# A nanobody against a bacterial N-acetyl transferase

The target is a bacterial N-acetyl transferase: MRDNDDGSGPERRGRRIGWPNKAYGTNERKRGNGMAYTYRPATEADVQALTDIYNAAVIEGGSSADTTPRTVEQRRAWLESHREPYAVFVTEADGDDGNREVVGFSALSVFYDRAGYDGVTDLAYYIAPGWRGRGVGTFTLSSLLDEARQRHMRKACGIIFADNAGSIALMRRFGFTQFGLMPAAATDSTGTMRDMSYWYLDL

The starting nanobody, numbered sequentially along its chain: QVQLVESGGGLVQAGGSLRLSCAASGFTFDPDFEYWYRQAPGKEREWVAAILVSKGRTEYADSVKGRFTISRDNAKNTVYLQMNSLKPEDTAVYYCYVMGLRTYWGQGTQVTVSA

The predicted pose of the binder on its target:
């Protein structure tokens, strides 16, 4: 049984702020507060949710170097570009009426397009608005790392704005090592120039 | 029960204007984002405009920047899309979309821009 049984998402004073970067693992798992999250490969039917969650992150700023929202066609192309062993996943939560809702997405992407980097994956994870501080981030990242291990990847990388405290806290909690900092590396949609931090985990 | 009701669509000549409304009711949570999407016949649904409710920050698709304006009336729980300088390629069904703890779509309103 794969289990992140602490039931917690990282929370500041009882609430987690690290939207849209938080996120854990397995196909079906119970949480400490009774909310069940599941994790599955993304399909074409998820492209709308992938687009909406990502654009929320872009518009809010502080988590993506895309400066404008993406189209559905751009996000479909992004989903389709993930070939084995790379992949895109969704995190789902139970709704009050028994329907499942996509509350986050995550990805194992190519780190750098050179064959010598095969087995190194660039991680992405984004949490839907309204779901921060509910354990989704920890569940999603744990699940994503389990997928990376099952696919025999060697290293996972996080490329994260240095002032994204929530995502940095996740990197530290999951045992990532910072290996770089690029000052004044990129802007986001707000126009703020930000430093970029680089992290890795041996799998 | 949650309802999103769009209105204000119709037929207009190129260069004209329309104002779409999306009245929201029955929510048990405050939305985080409200969007307008559109879908032309035979095409993918595409986002048009978004508003981050807490901060009032807005964003637009490149195809509508400078012509469309999204706004919100918090007292009426209604989001608007002011569409100016309309072009035939703006012809589509326009959908209101609310994102928060749950997500909801409206039924859509037709906008037709004649040449």
């Amino acid at each position: 049984m794969r289990d992140n049984d602490d039931g917690s998402g990282p929370e500041r004073r009882g609430r987690r702020i690290g939207w849209p970067n938080k996120a854990y693992g397995t196909n079906e798992r119970k949480r400490g507060n009774g909310m069940a999250y599941t994790y599955r490969p993304a399909t074409e039917a998820d492209v709308q949710a992938l687009t909406d969650i990502y654009n929320a992150a872009v518009i809010e700023g502080g988590s993506s170097a895309d400066t404008t929202p993406r189209t559905v066609e751009q996000r479909r192309a992004w989903l389709e570009s993930h070939r084995e062993p790379y992949a895109v996943f969704v995190t789902e939560a139970d709704g009050d009426d028994g329907n499942r809702e996509v509350v986050g997405f995550s990805a194992l992407s190519v780190f750098y397009d050179r064959a010598g980097y095969d087995g190194v994956t660039d991680l992405a994870y984004y949490i839907a608005p309204g779901w921060r501080g509910r354990g989704v981030g920890t569940f999603t990242l744990s699940s994503l790392l389990d997928e990376a291990r099952q696919r025999h990847m060697r290293k996972a990388c996080g490329i994260i704005f240095a002032d994204n405290a929530g995502s940095i806290a996740l990197m530290r909690r999951f045992g990532f090592t910072q290996f770089g900092l690029m000052p004044a590396a990129a802007t986001d949609s707000t126009g703020t120039m930000r430093d970029m931090s680089y992290w890795y985990l041996d799998l | 029960q949650v309802q999103l009701v769009e209105s204000g669509g119709g037929l207009v000549q190129a260069g004209g204007s329309l104002r779409l409304s999306c009245a929201a009711s029955g929510f048990t949570f405050d939305p985080d984002f409200e969007y307008w999407y559109r879908q032309a016949p035979g095409k993918e649904r595409e986002w048009v405009a978004a508003i981050l409710v807490s901060k009032g920050r807005t964003e637009y698709a490149d195809s509508v920047k400078g012509r469309f304006t999204i706004s919100r009336d918090n007292a009426k729980n209604t989001v608007y899309l002011q569409m100016n300088s309309l072009k035939p390629e703006d012809t589509a069904v326009y959908y209101c979309y609310v994102m928060g703890l749950r997500t909801y779509w409206g039924q859509g309103t037709q906008v037709t821009v004649s040449a």

Nothing here has been measured; every structure and every outcome is a computed prediction.

## CDR3 against the target's strand and helix

The first mutant, Thr103Tyr in CDR3, scores above the starting design and becomes the incumbent. The threonine hydrogen-bonds to target Glu101 through both backbone and side chain. Tyrosine instead rests against that glutamate and bonds to the backbone of target Val102, suggesting that this strand has room for a broad ring.

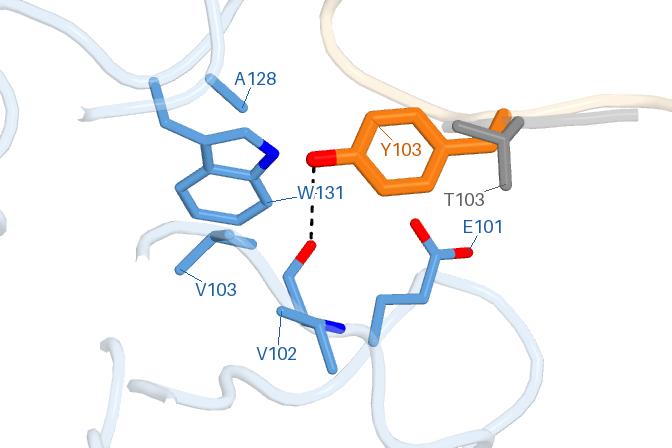
Thr103Tyr beside target Glu101, Val102 and Val103, with the old side chain gray, the new one orange and target residues blue. Throughout, dashed lines are the polar contacts of just the one model drawn; a bond that most other predictions lack is treated as absent in the text.

Met99Tyr, also in CDR3, is predicted to be harmful. Methionine lies against target Asp52, Ile53 and Pro129. The ring trades Ile53 for Ala56, and the binder's Tyr103 loses its hydrogen bond. Although neighbouring binder residues gain contacts, a flexible chain seems to fit here better than a rigid ring.

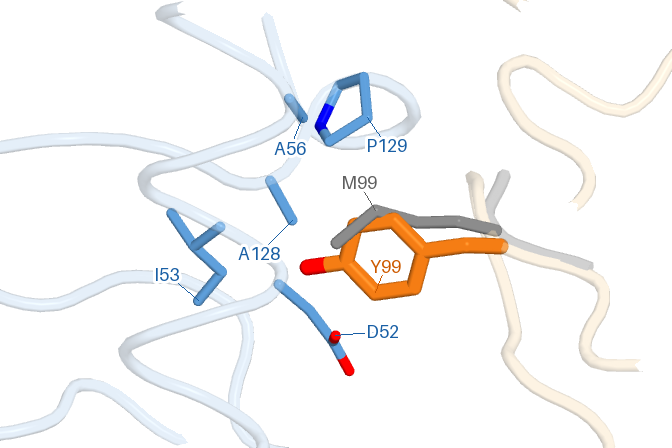
Met99Tyr with target Asp52, Ile53, Ala56 and Pro129.

With Met99Gln/Tyr103Thr, the modelled interface deteriorates. Glutamine bonds to the backbone of target Asp52 but gives up the hydrophobic contact with Ile53, while threonine recovers its original bonds to target Glu101. Since the pair also undoes the earlier gain, I cannot say how much glutamine costs.

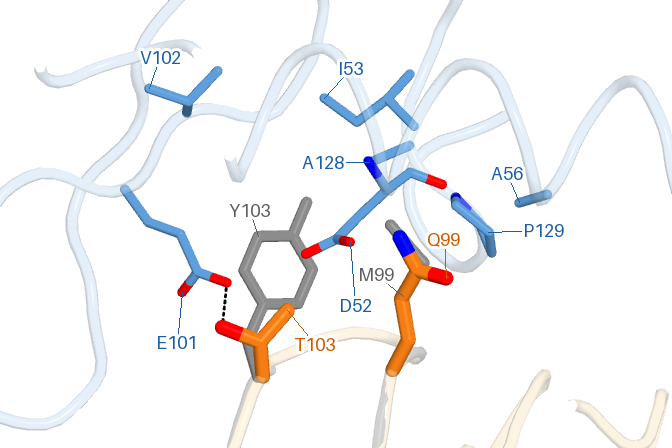
Met99Gln/Tyr103Thr with target Asp52, Ile53, Glu101 and Pro129.

Arg102Met scores far below the incumbent. The arginine forms a salt bridge with Asp96 in a target loop, which neutral methionine cannot replace. Lost charge pairing may contribute, but the mutant has no reliable docked structure to inspect.

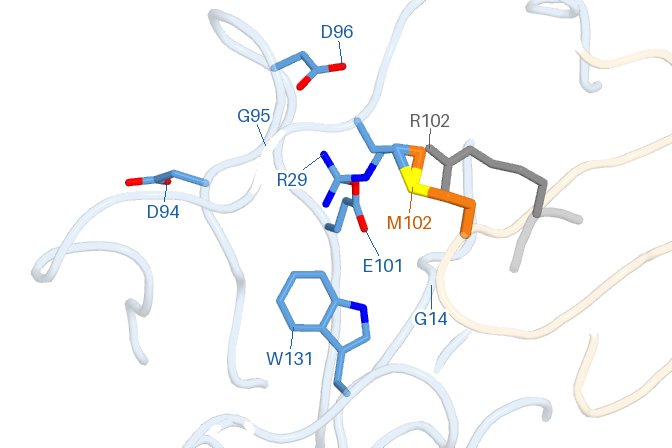
Arg102Met near target Asp94, Gly95 and Asp96.

Tyr103Asn is predicted to be very harmful, and its placement on the target is uncertain. Asparagine probably cannot cover target Glu101 as the ring does. Small size is not the whole explanation, though, because threonine supports a defined interface here.

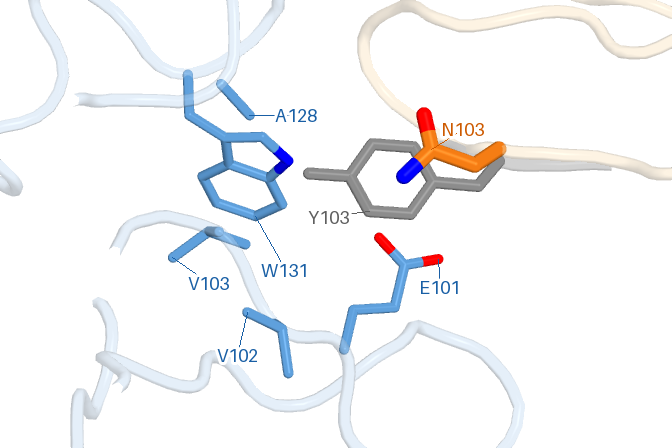
Tyr103Asn beside target Glu101, Val102 and Val103.

## The helical face under CDR1 and CDR3

The CDR1 pair Asp32Glu/Phe33Val is predicted to be harmless but no help, so the incumbent stays. Glutamate touches target Pro129 and Gly130 without aspartate's bond to the Gly130 backbone. Valine keeps only Pro129, whereas phenylalanine also reaches target Ala56, Ile59 and Glu60. The binder's Tyr97 loses a bond too, but its Tyr35 gains bonds to the backbone of target Asp52 and Ala56, and its Leu52 meets target Ile59, which may compensate.

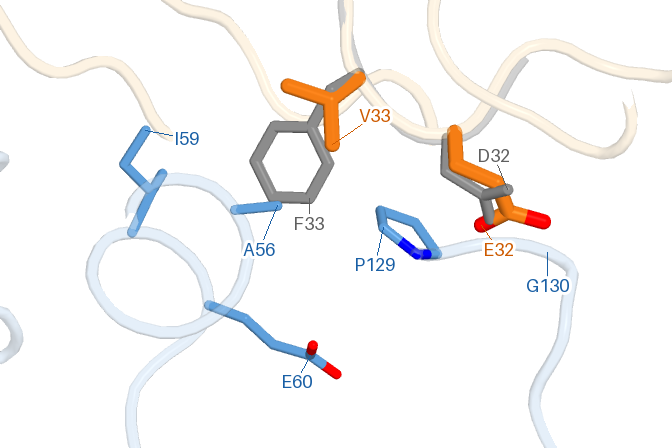
Asp32Glu/Phe33Val with target Ala56, Ile59, Glu60, Pro129 and Gly130.

Under Met99Val the modelled interface deteriorates sharply, leaving no dependable binding mode. Valine is hydrophobic, but short and branched, and probably cannot span the space between target Ile53 and Pro129. Taken with tyrosine and glutamine, it suggests that this site needs length, flexibility and nonpolar character together.

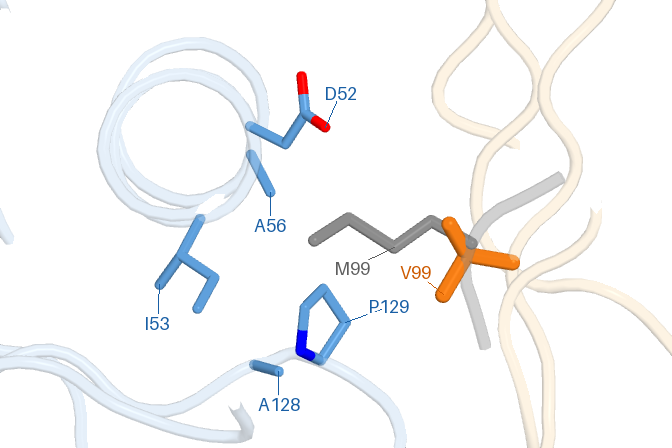
Met99Val laid onto the earlier design's pose, with target Asp52, Ile53 and Pro129.

## Loop and strand contacts of CDR2 and CDR3

Arg57Lys/Arg102Tyr is predicted to be helpful, and both substitutions enter the incumbent. In CDR2, lysine retains hydrogen bonds to target Ser189 and the Ile59 backbone. It lets go of the Ser189 backbone and Thr190, and leans on Ile59 instead. Tyr102 exchanges the salt bridge for packing against target Gly95 and Asp96, so a charge is evidently not obligatory there. The binder's Tyr104 also engages that aspartate, and its Tyr35 bonds to the target helix. This mutant alone cannot apportion the credit.

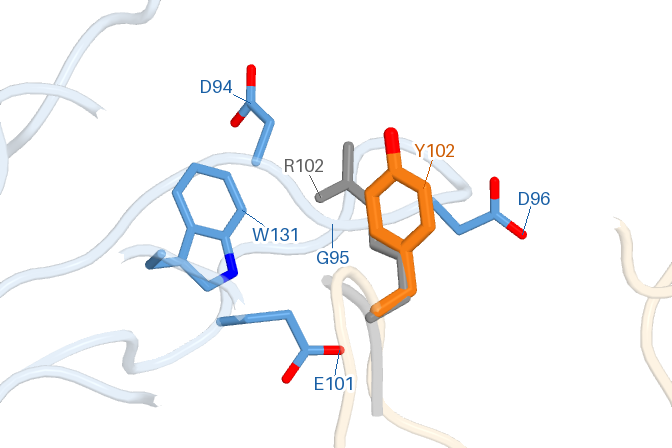
Arg102Tyr near target Asp94, Gly95 and Asp96.

The modelled interface improves with Tyr103Phe, which is carried forward. Removing the hydroxyl sacrifices the bond to target Val102, but the ring now touches target Val103 and Ala128 as well as Glu101. I infer that settling against these nonpolar side chains is worth more than the hydrogen bond. The binder's Tyr35 and Tyr37 also gain contacts with the target helix.

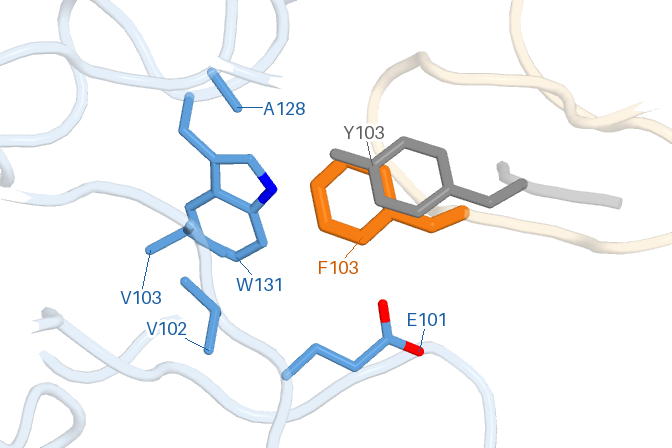
Tyr103Phe with target Glu101, Val102, Val103 and Ala128.

## Around the target's Asp52–Glu60 helix and Asp96 loop

Phe33Tyr scores well below the incumbent, and no convincing complex emerges. The phenylalanine sits among target Ala56, Ile59, Glu60 and Pro129, where an added hydroxyl might be crowded or buried without a partner. That would fit the earlier tolerance of the smaller valine, albeit in a double mutant.

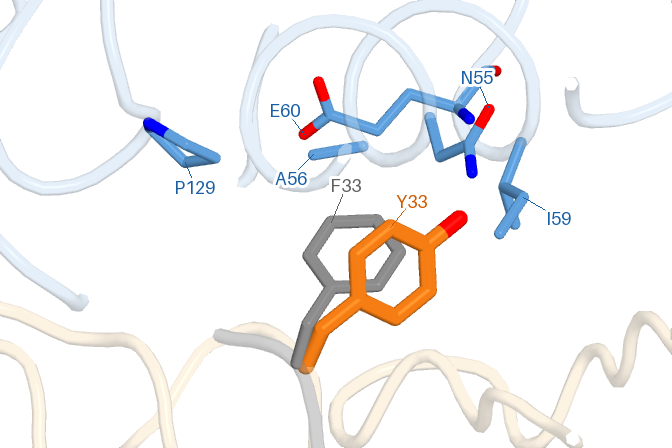
Phe33Tyr laid onto the earlier design's pose, with target Ala56, Ile59, Glu60 and Pro129.

Thr28Asp in CDR1 scores about level with the incumbent and is not kept. Neither side chain makes a persistent contact with the target. The binder's Phe33 loses touch with target Glu60, and its Lys57 stops packing against target Ile59, at no evident cost.

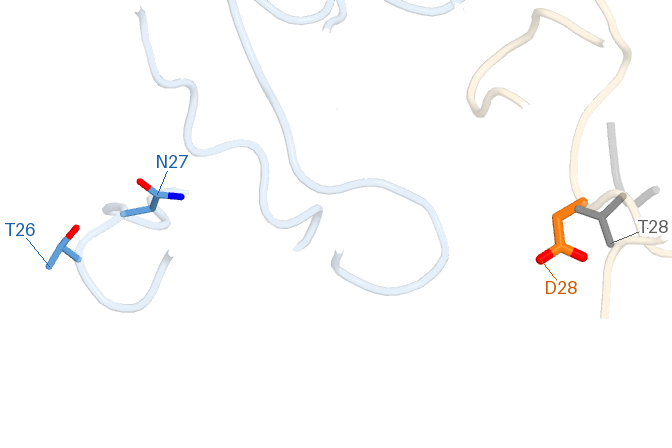
Thr28Asp with target Thr26 and Asn27.

For Glu59Asp/Phe103Tyr, the modelled interface deteriorates badly, and the nanobody cannot be placed with confidence. The binder's Glu59, in CDR2, lies against target Ile59 and Pro69, which a shorter aspartate may struggle to reach. Tyrosine probably forfeits the phenylalanine's nonpolar contacts. Because earlier incumbents accommodate Tyr103, I suspect the aspartate, but it is never tested alone.

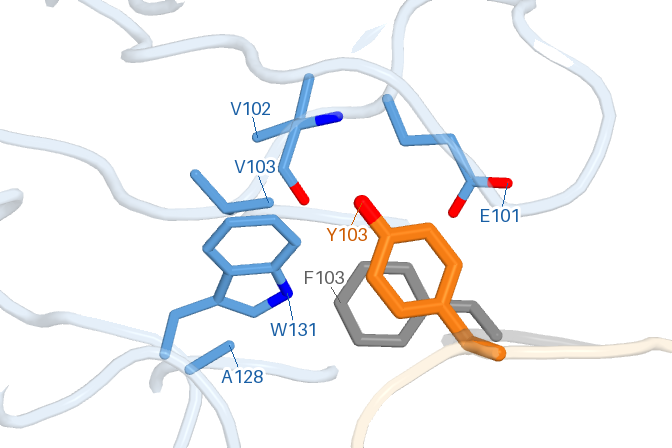
Phe103Tyr laid onto the earlier design's pose, with target Glu101, Val103 and Ala128.

Tyr102Arg scores above the incumbent and replaces it. Arginine keeps the tyrosine's packing against target Gly95 and Asp96 and restores the salt bridge, apparently supplying both fit and charge. The binder's Met99 also reaches target Ala56, while its Lys57 and Tyr104 lose some packing. In hindsight, Lys57 is the likelier source of the gain from Arg57Lys/Arg102Tyr.

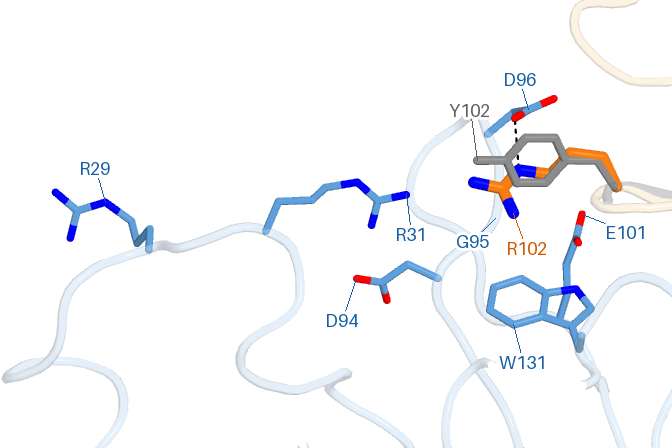
Tyr102Arg near target Asp94, Gly95 and Asp96.

Tyr35Ile in CDR1 is predicted to be harmful. Tyrosine rests on target Asp52 and hydrogen-bonds to the backbone of both Asp52 and Ala56. Isoleucine makes no lasting contact, presumably because it has neither the reach nor the hydroxyl.

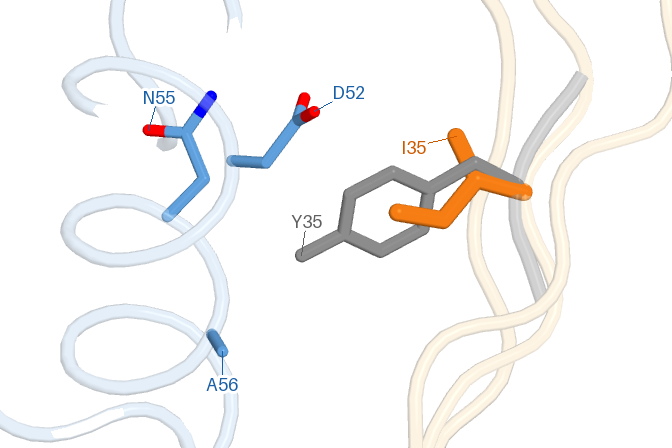
Tyr35Ile with target Asp52, Asn55 and Ala56.

Lys57Trp falls far below the incumbent and yields no trustworthy complex. Lysine, like arginine before it, extends a flexible donor to target Ser189 and the Ile59 backbone. A bulky, rigid indole is unlikely to reproduce that arrangement.

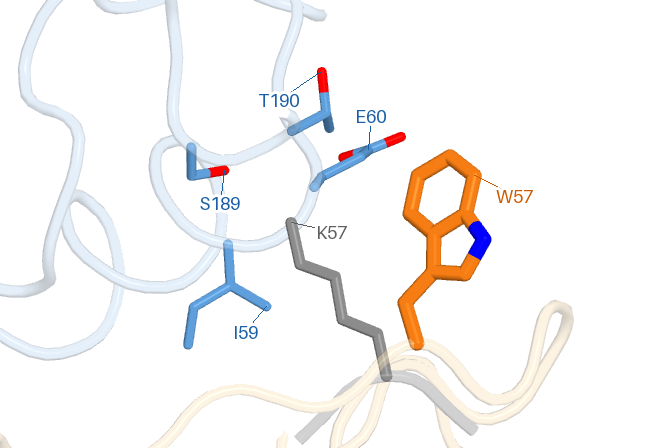
Lys57Trp with target Ile59, Glu60, Ser189 and Thr190.

## What the target wants

The best design is the incumbent established by Tyr102Arg. It differs from the start only by Arg57Lys and Thr103Phe, yet scores far above it, with a confidently modelled interface.

Its sequence is: QVQLVESGGGLVQAGGSLRLSCAASGFTFDPDFEYWYRQAPGKEREWVAAILVSKGKTEYADSVKGRFTISRDNAKNTVYLQMNSLKPEDTAVYYCYVMGLRFYWGQGTQVTVSA

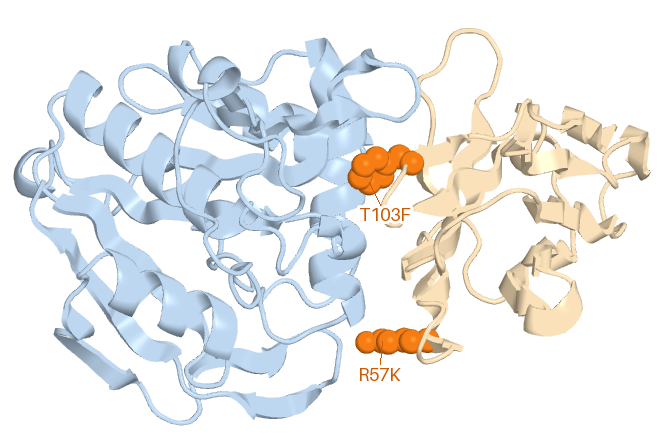
The final complex, with the target pale blue, the binder pale orange and the side chains that differ from the start as orange spheres.

In CDR3, the predictions favor a long, flexible, nonpolar Met99 between the target's helix and Pro129. They favor Arg102 against target Asp96, with tyrosine a lesser alternative, and a plain aromatic Phe103 over target Glu101, Val103 and Ala128.

Along the helix, they favor the binder's Tyr35 for backbone hydrogen bonds and a nonpolar side chain at binder position 33. In CDR2 they favor a slender donor at 57, probably lysine, and more tentatively the full length of Glu59. The framework adds contacts that no mutant tests: binder Tyr37 and Trp105 meet target Gln48, binder Trp47 meets target Pro69, and binder Glu44 pairs with target Arg76.

On the binder, the predictions argue against tyrosine at 33, isoleucine at 35, tryptophan at 57, valine or tyrosine at 99, methionine at 102 and asparagine at 103. Even a single hydroxyl matters, so each side chain is best chosen for the particular patch it has to reach.